User: The target is a plasmid stabilization protein from Bacteroidota, possibly a single domain of it, and the binder is a nanobody.

Target: MGFTVIIKQSAQKQISKLPVAYQNKVKQVILALEKQPRPHGYIKLTGTDNIYRIRVGVYRIVYEIADKHLLIYIFDVEHRKDAYR

Starting nanobody: QVQLQESGGGLVQAGGSLRLSCTASGRTSSLSAMGWFRQAPGKEREFVATVSLILGITDYADSVKGRFTISRDNAKNTVYLQMNSLKPEDTAVYYCAAGRYYALRGGVDFDYWGQGTQVTVSS

Predicted structure:
Amino acid sequence: MGFTVIIKQSAQKQISKLPVAYQNKVKQVILALEKQPRPHGYIKLTGTDNIYRIRVGVYRIVYEIADKHLLIYIFDVEHRKDAYR
Amino acid sequence: QVQLQESGGGLVQAGGSLRLSCTASGRTSSLSAMGWFRQAPGKEREFVATVSLILGITDYADSVKGRFTISRDNAKNTVYLQMNSLKPEDTAVYYCAAGRYYALRGGVDFDYWGQGTQVTVSS
């Protein structure tokens, strides 16, 4: 029916270090990917076939979509600089 | 390697409760999820519950929601399955599993498995 969402240990550790309000926001965004892997505001990373990014406030979630297997892998949740990189 | 040891199984009357425990030992620092599966005679193994060891996020099979609660004690490398309002259809061998990934609905193969503990719910 929907995608299986998998969170790597490193991403789980990154989430656990966020302020509690952002932990909750990030968890909700990640859980919602199960039904909508490409939600409004997603960015597909140029030069990749299947790596995506979503902003949550000052943080970003980096994930992979394996459409053939209905899998989503959450690799990173990290602070983004507001400045342009 | 990681070793998993289940305990707490047994015989209970319908409507009763049991609490299963699973303790992980060995190279446990790589673990980020643990869970419970069960297999009744003549049926395929099925997902029961999972928990993220780092975030505490839980997920349950629809058939056990509201009756079973998974919890963790990271200091003891142990997870528990509190099973309430047990029904005869809950009769199965219950297996503890552990892995490097957390997945909703137990949707990823776990790397390590226990030997299983029998739960029998009589009419």

Where is the binding site?

Reply: It spans a target strand, including V5, I6 and I7, and a helical surface bearing Q9, Q12, K13, I15, S16, K27, L31 and E34. The nanobody's CDR1 meets Q9, CDR2 lies against the helices, and CDR3 pairs with the strand. Numbering is sequential along each chain, not an antibody scheme. Every structure and binding outcome here is computed, not measured.

User: Classify the predicted effect on affinity of the nanobody mutations I54P, I57F and R105T together: enhancing, neutral or detrimental?

Reply: Detrimental, so the starting design stays. In CDR2, I54 rests against target Q12 and K13, and I57 against K27, while R105 in CDR3 grazes target E34. The variant has no reliable modelled placement. Proline may constrain the loop, or phenylalanine may crowd it, but no single mutation can be blamed.

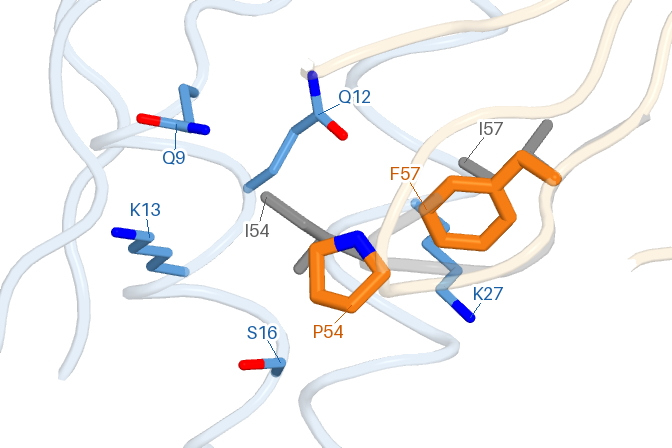
I54P and I57F are overlaid on the earlier pose near target Q12, K13 and K27, with old side chains gray, new ones orange and target residues blue. Only one of the repeated predictions is pictured each time, with dashes for its possible hydrogen bonds; the discussion ignores those that don't recur across predictions.

User: Say what Y101T does to the interaction.

Reply: Nothing notable; the predicted interaction holds, and the variant is not kept. The CDR3 tyrosine lies against target I6 and K8, whereas threonine only skims that area. Binder L31 also loses its backbone hydrogen bond to target Q9. The ring appears dispensable.

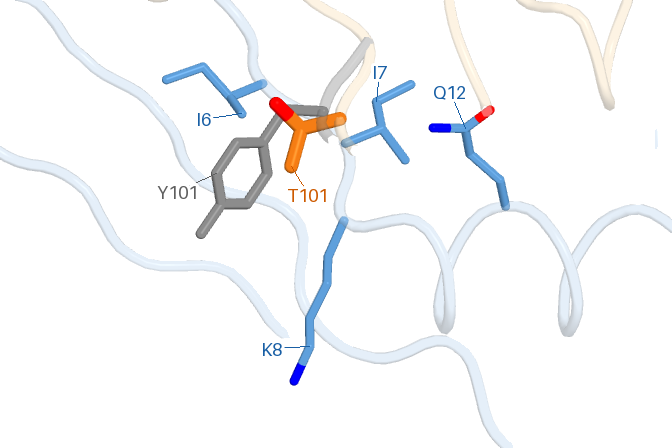
Y101T is shown with target I6, I7, K8 and Q12.

User: Tell me if Y102F compromises binding.

Reply: It doesn't; it strengthens predicted binding and gives the best design so far. Both residues at this CDR3 position form a backbone-to-backbone hydrogen bond with target I7. Dropping the hydroxyl may suit a nonpolar neighbor, though the unchanged contact does not explain the gain.

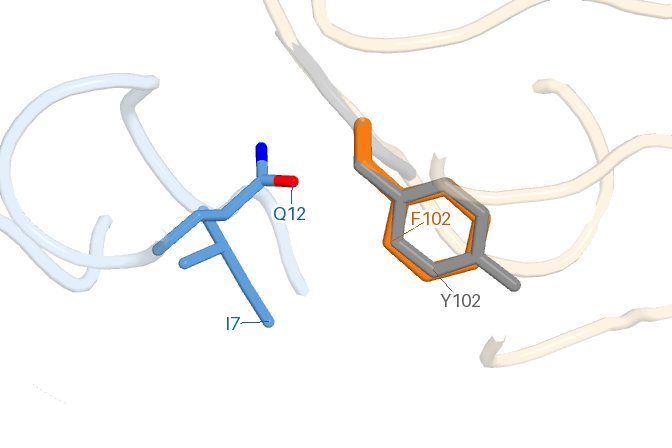
Y102F is shown with target I7 and Q12.

User: Would S30T, L31N and L104Y together disrupt binding?

Reply: Yes, predicted binding is severely disrupted, and they are discarded. Binder S30 and L31 in CDR1 make backbone hydrogen bonds to target Q9. L104 in CDR3 pairs with the backbone of target V5 and nestles against V5, L31 and E34. No trustworthy complex emerges for the variant. Tyrosine may be too large for that patch, but the CDR1 changes could also be responsible.

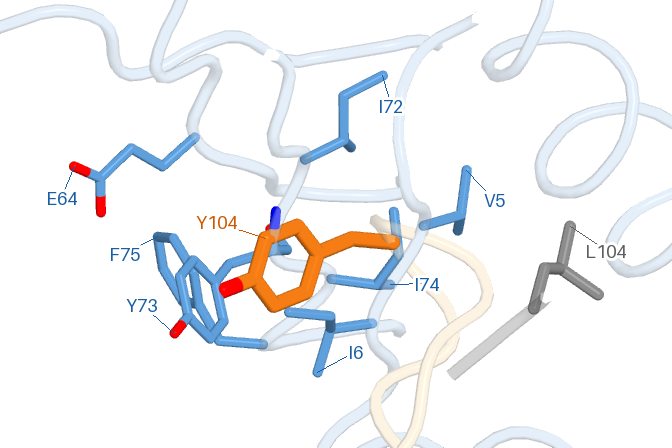
L104Y is overlaid on the earlier pose near target V5, I6, I72 and I74.

User: How would you classify L104I alone?

Reply: Neutral in the prediction, so leucine stays. Isoleucine preserves the backbone bond to target V5 and the packing against target V5 and L31. It gives up E34, while binder R105 gains packing against target G2 and E34. Either aliphatic shape seems to fit.

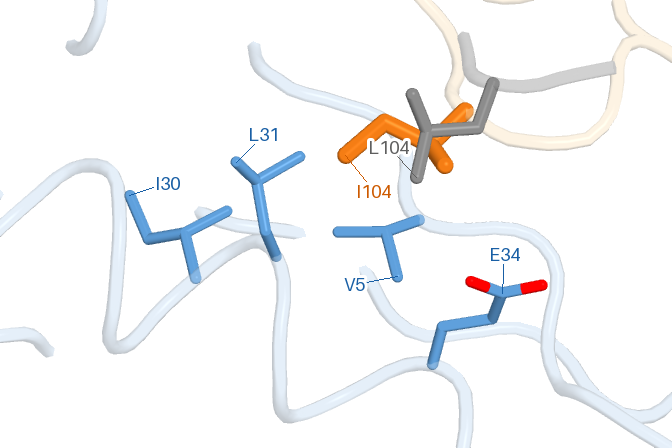
L104I is shown with target V5, I30, L31 and E34.

User: What does R105K do to the interaction?

Reply: Little; it is predicted to hold, and arginine stays. In the best design so far, R105 forms a salt bridge with target E34. Lysine retains the charge but only brushes E34, suggesting that the bridge contributes little.

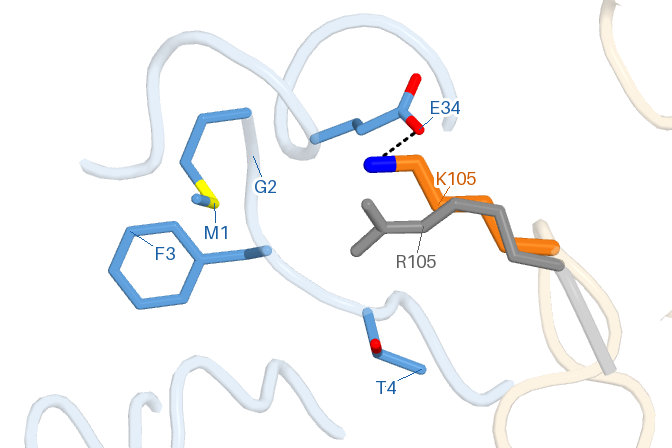
R105K is shown with target G2, F3 and E34.

User: Does S32G compromise binding?

Reply: No, predicted binding is intact, though no better, so serine stays. This CDR1 serine sits against target Q9 and hydrogen-bonds to Q12. Glycine hardly reaches either, so those side-chain contacts appear optional.

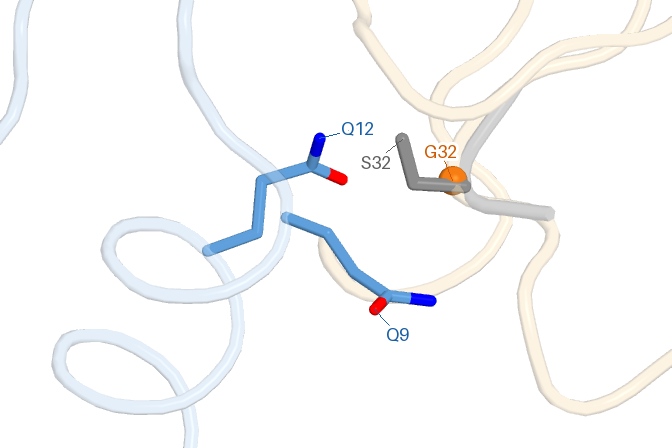
S32G is shown with target Q9 and Q12.

User: Would I54G disrupt binding?

Reply: Yes, predicted binding is badly disrupted, and I54 stays. Its side chain now covers target Q9, Q12 and K13, and with glycine the nanobody finds no dependable pose. These polar residues have nonpolar stems that isoleucine can lean on. Glycine probably forfeits that support and may also loosen the loop.

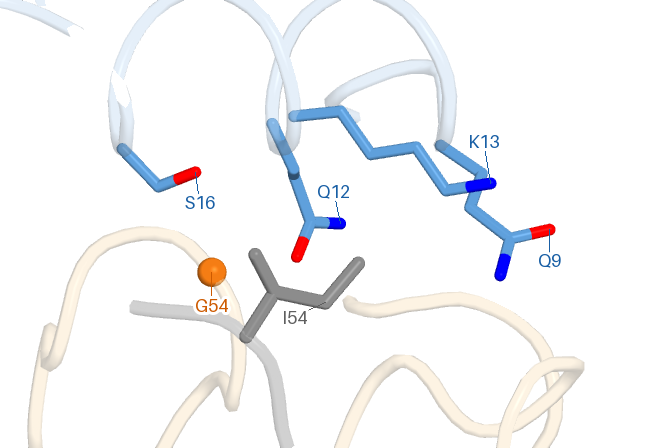
I54G is shown with target Q9, Q12, K13 and S16.

User: Is S32N enhancing, neutral or detrimental?

Reply: Strongly detrimental in the prediction, and it is dropped. Serine's contacts with target Q9 and Q12 give way to an uncertain placement of the binder. Asparagine can form hydrogen bonds too, but since glycine is tolerated, the likely problem is extra size.

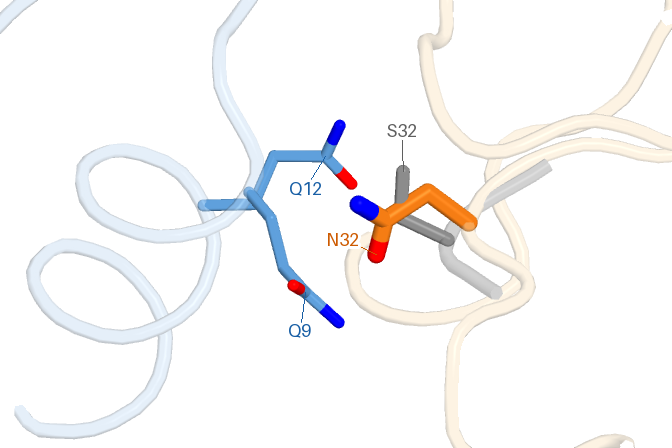
S32N is shown with target Q9 and Q12.

User: Say what I57Y does to the interaction.

Reply: It loosens the predicted interaction, so isoleucine stays. I57 leans on target K27. Tyrosine adds contact with I7 and hydrogen bonds to the backbone of Q23 and K27, but binder L55 loses both its packing and its backbone bond with K27. The ring seems to gain contacts at its neighbor's expense.

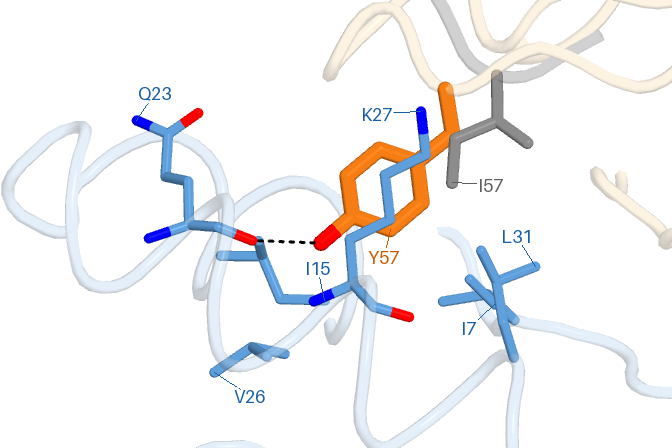
I57Y is shown with target I7, Q23 and K27.

User: Tell me if A103T compromises binding.

Reply: Yes, predicted binding is compromised, and alanine stays. A103 lies against target I6, between the CDR3 residues that pair with the strand. Threonine makes only glancing contact with T4, V5 and I6, and binder S32 loses its hydrogen bond to target Q12. A branched side chain may sit poorly this close to the strand.

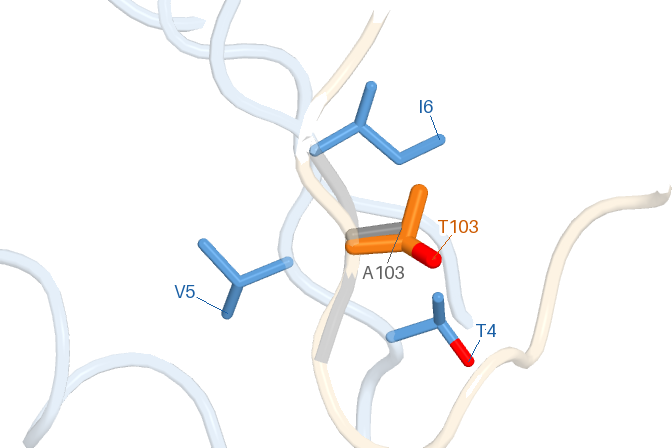
A103T is shown with target T4, V5 and I6.

User: Would S32E disrupt binding?

Reply: Yes, severely in the prediction, so it is set aside. Serine fits against target Q9 and Q12, while the glutamate variant cannot be placed reliably. Charge may contribute, but neutral asparagine fares similarly, which points to limited room.

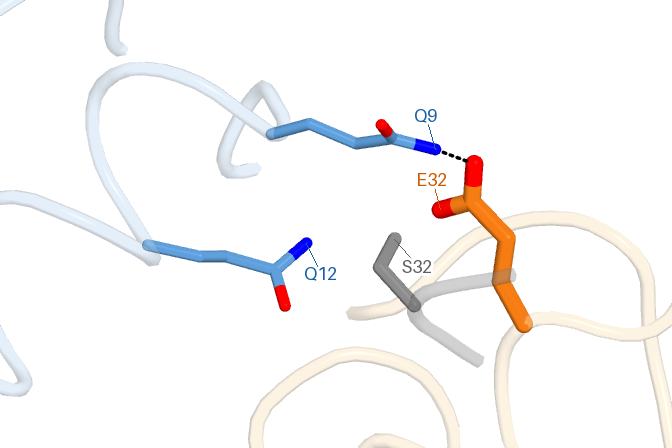
S32E is shown with target Q9 and Q12.

User: Classify the effect of L55I on affinity.

Reply: Enhancing, by the prediction, and it joins Y102F in the best design so far. The CDR2 leucine touches target Q12, I15, S16 and K27. Isoleucine keeps Q12, I15, S16 and the backbone bond to K27, but no longer packs against K27. Its branching may fit the helix better, although no new contact accounts for the gain.

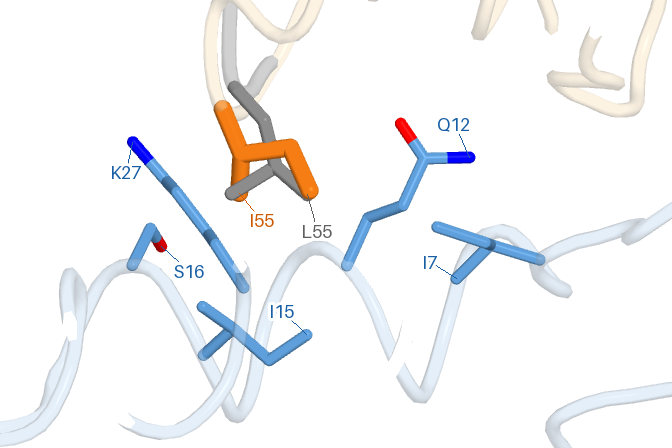
L55I is shown with target Q12, I15, S16 and K27.

User: What do S29R, I57Y and A103V together do to the interaction?

Reply: They loosen the predicted interaction, and none is kept. In CDR1, arginine lacks S29's backbone bond to target Q9. Y57 again reaches target I7 and the backbone of Q23 and K27, but gives up I57's contact with target L31. V103 touches target I6 as alanine does. Binder I55 loses its bond to K27, and L104 its contact with E34. This resembles I57Y alone, though the other mutations may contribute.

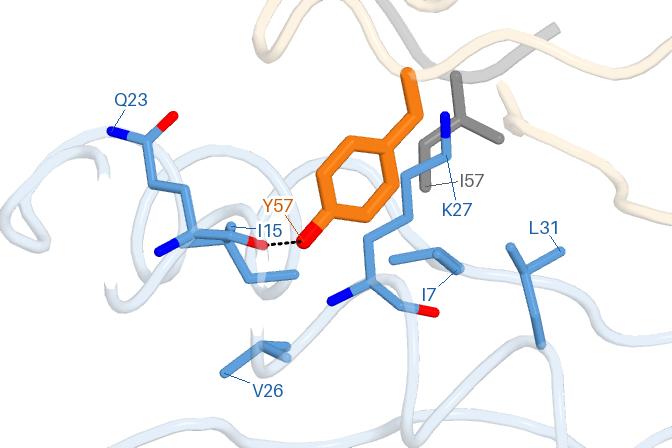
I57Y is shown with target I7, Q23, K27 and L31.

User: Does I54A compromise binding?

Reply: Yes, predicted binding is heavily compromised, and I54 stays. Isoleucine spans target Q9, Q12 and K13, whereas alanine reaches only Q12. Alanine is less flexible than glycine yet also fares badly, so lost side-chain coverage is the likelier explanation for both.

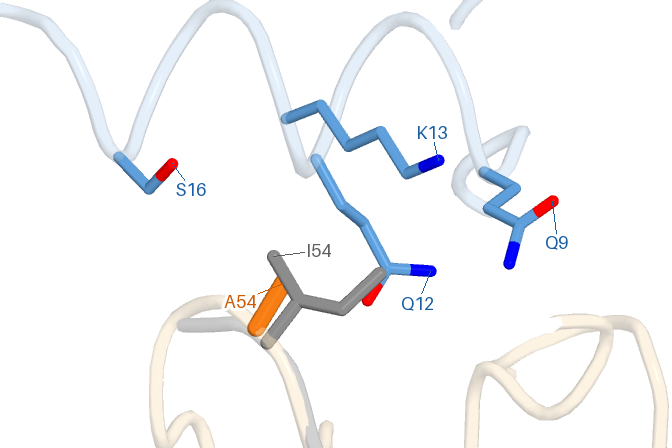
I54A is shown with target Q9, Q12, K13 and S16.

User: Would I55R disrupt binding?

Reply: Yes, predicted binding is severely disrupted, so I55 stays. Isoleucine sits against target Q12, I15 and S16, with a backbone bond to K27, and the arginine variant has no convincing pose. A long, positive side chain probably suits neither hydrophobic I15 nor the nearby lysine.

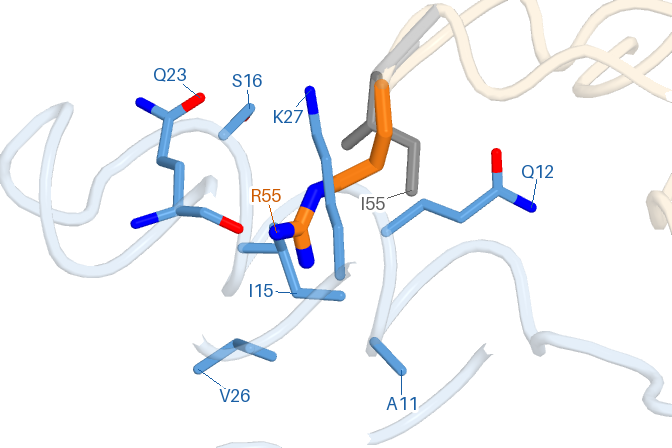
I55R is overlaid on the earlier pose near target Q12, I15, S16 and K27.

User: Are I57L, L104I and D109N together enhancing, neutral or detrimental?

Reply: Enhancing in the prediction, and all three enter the best design so far. L57 touches target K27 and L31, just as isoleucine does. I104 keeps the backbone bond to target V5 and the packing against V5 and L31, but leaves E34. Position 109 in CDR3 has no persistent target contact with either residue. These contacts do not explain the gain. L104I alone is neutral in an earlier design, and no mutation here can be credited individually.

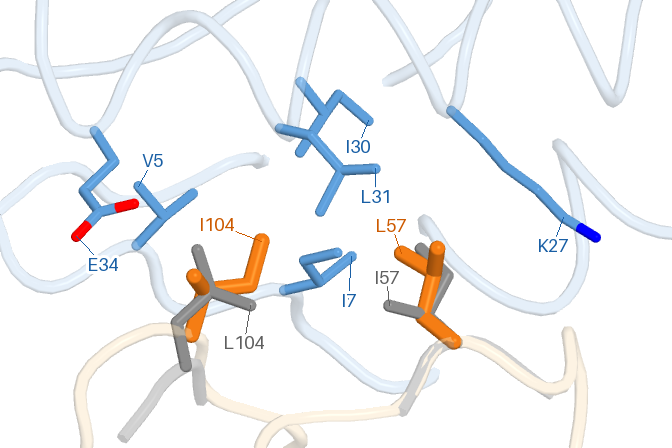
L104I and I57L are shown with target V5, K27, L31 and E34.

User: Say what S30D, L31V and S32Y together do to the interaction.

Reply: They greatly loosen the predicted interaction and are discarded. Y32 hydrogen-bonds to target Q9 and K13 and lies against both and Q12, replacing serine's smaller footprint. Binder R100 also gains a backbone bond to Q12. However, binder positions 29, 30 and 31 all lose their backbone bonds to Q9. Tyrosine may push CDR1 out of place, consistent with the other larger residues at 32, but its effect is not isolated.

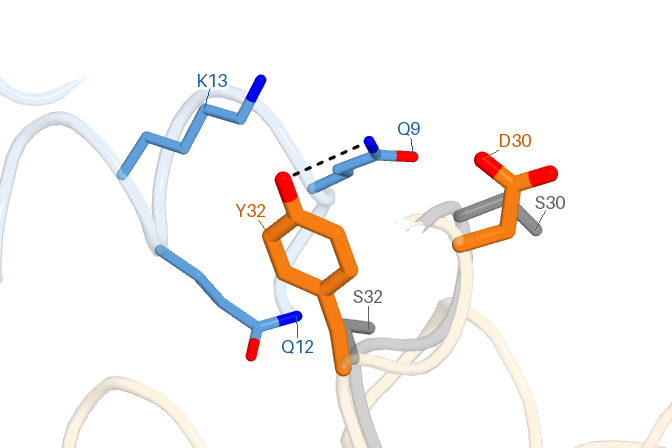
S32Y and S30D are shown with target Q9, Q12 and K13.

User: Which design is best overall?

Reply: The one carrying L55I, I57L, Y102F, L104I and D109N. Its predicted binding is far better than the starting nanobody's, with moderate confidence in the modelled interface.

Final nanobody: QVQLQESGGGLVQAGGSLRLSCTASGRTSSLSAMGWFRQAPGKEREFVATVSLIIGLTDYADSVKGRFTISRDNAKNTVYLQMNSLKPEDTAVYYCAAGRYFAIRGGVNFDYWGQGTQVTVSS

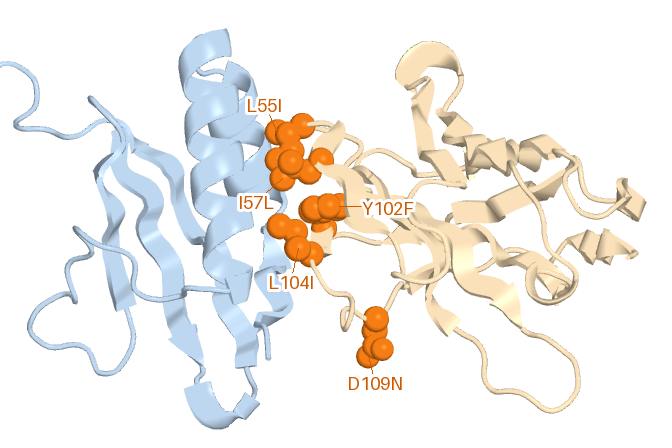
The final complex shows the target in pale blue, the binder in pale orange and the side chains that differ from the start as orange spheres.

User: What does this target want from a binder?

Reply: The predictions favor compact aliphatic side chains in CDR2: isoleucine at 54 across target Q9, Q12 and K13, isoleucine at 55 against I15, and leucine or isoleucine at 57 against target K27 and L31. They favor a CDR1 whose backbone at 29 to 31 reaches target Q9, with serine or glycine at 32.

In CDR3, they favor backbone pairing with target I7 and V5, with phenylalanine at 102, alanine at 103, and leucine or isoleucine at 104. The ring at 101 and the salt bridge from 105 appear less important.

The changes they disfavor are shrinking 54, enlarging 32, and placing arginine at 55, tyrosine at 57 or threonine at 103. Larger side chains that add hydrogen bonds tend to fare poorly here when their neighbors lose backbone bonds to the target.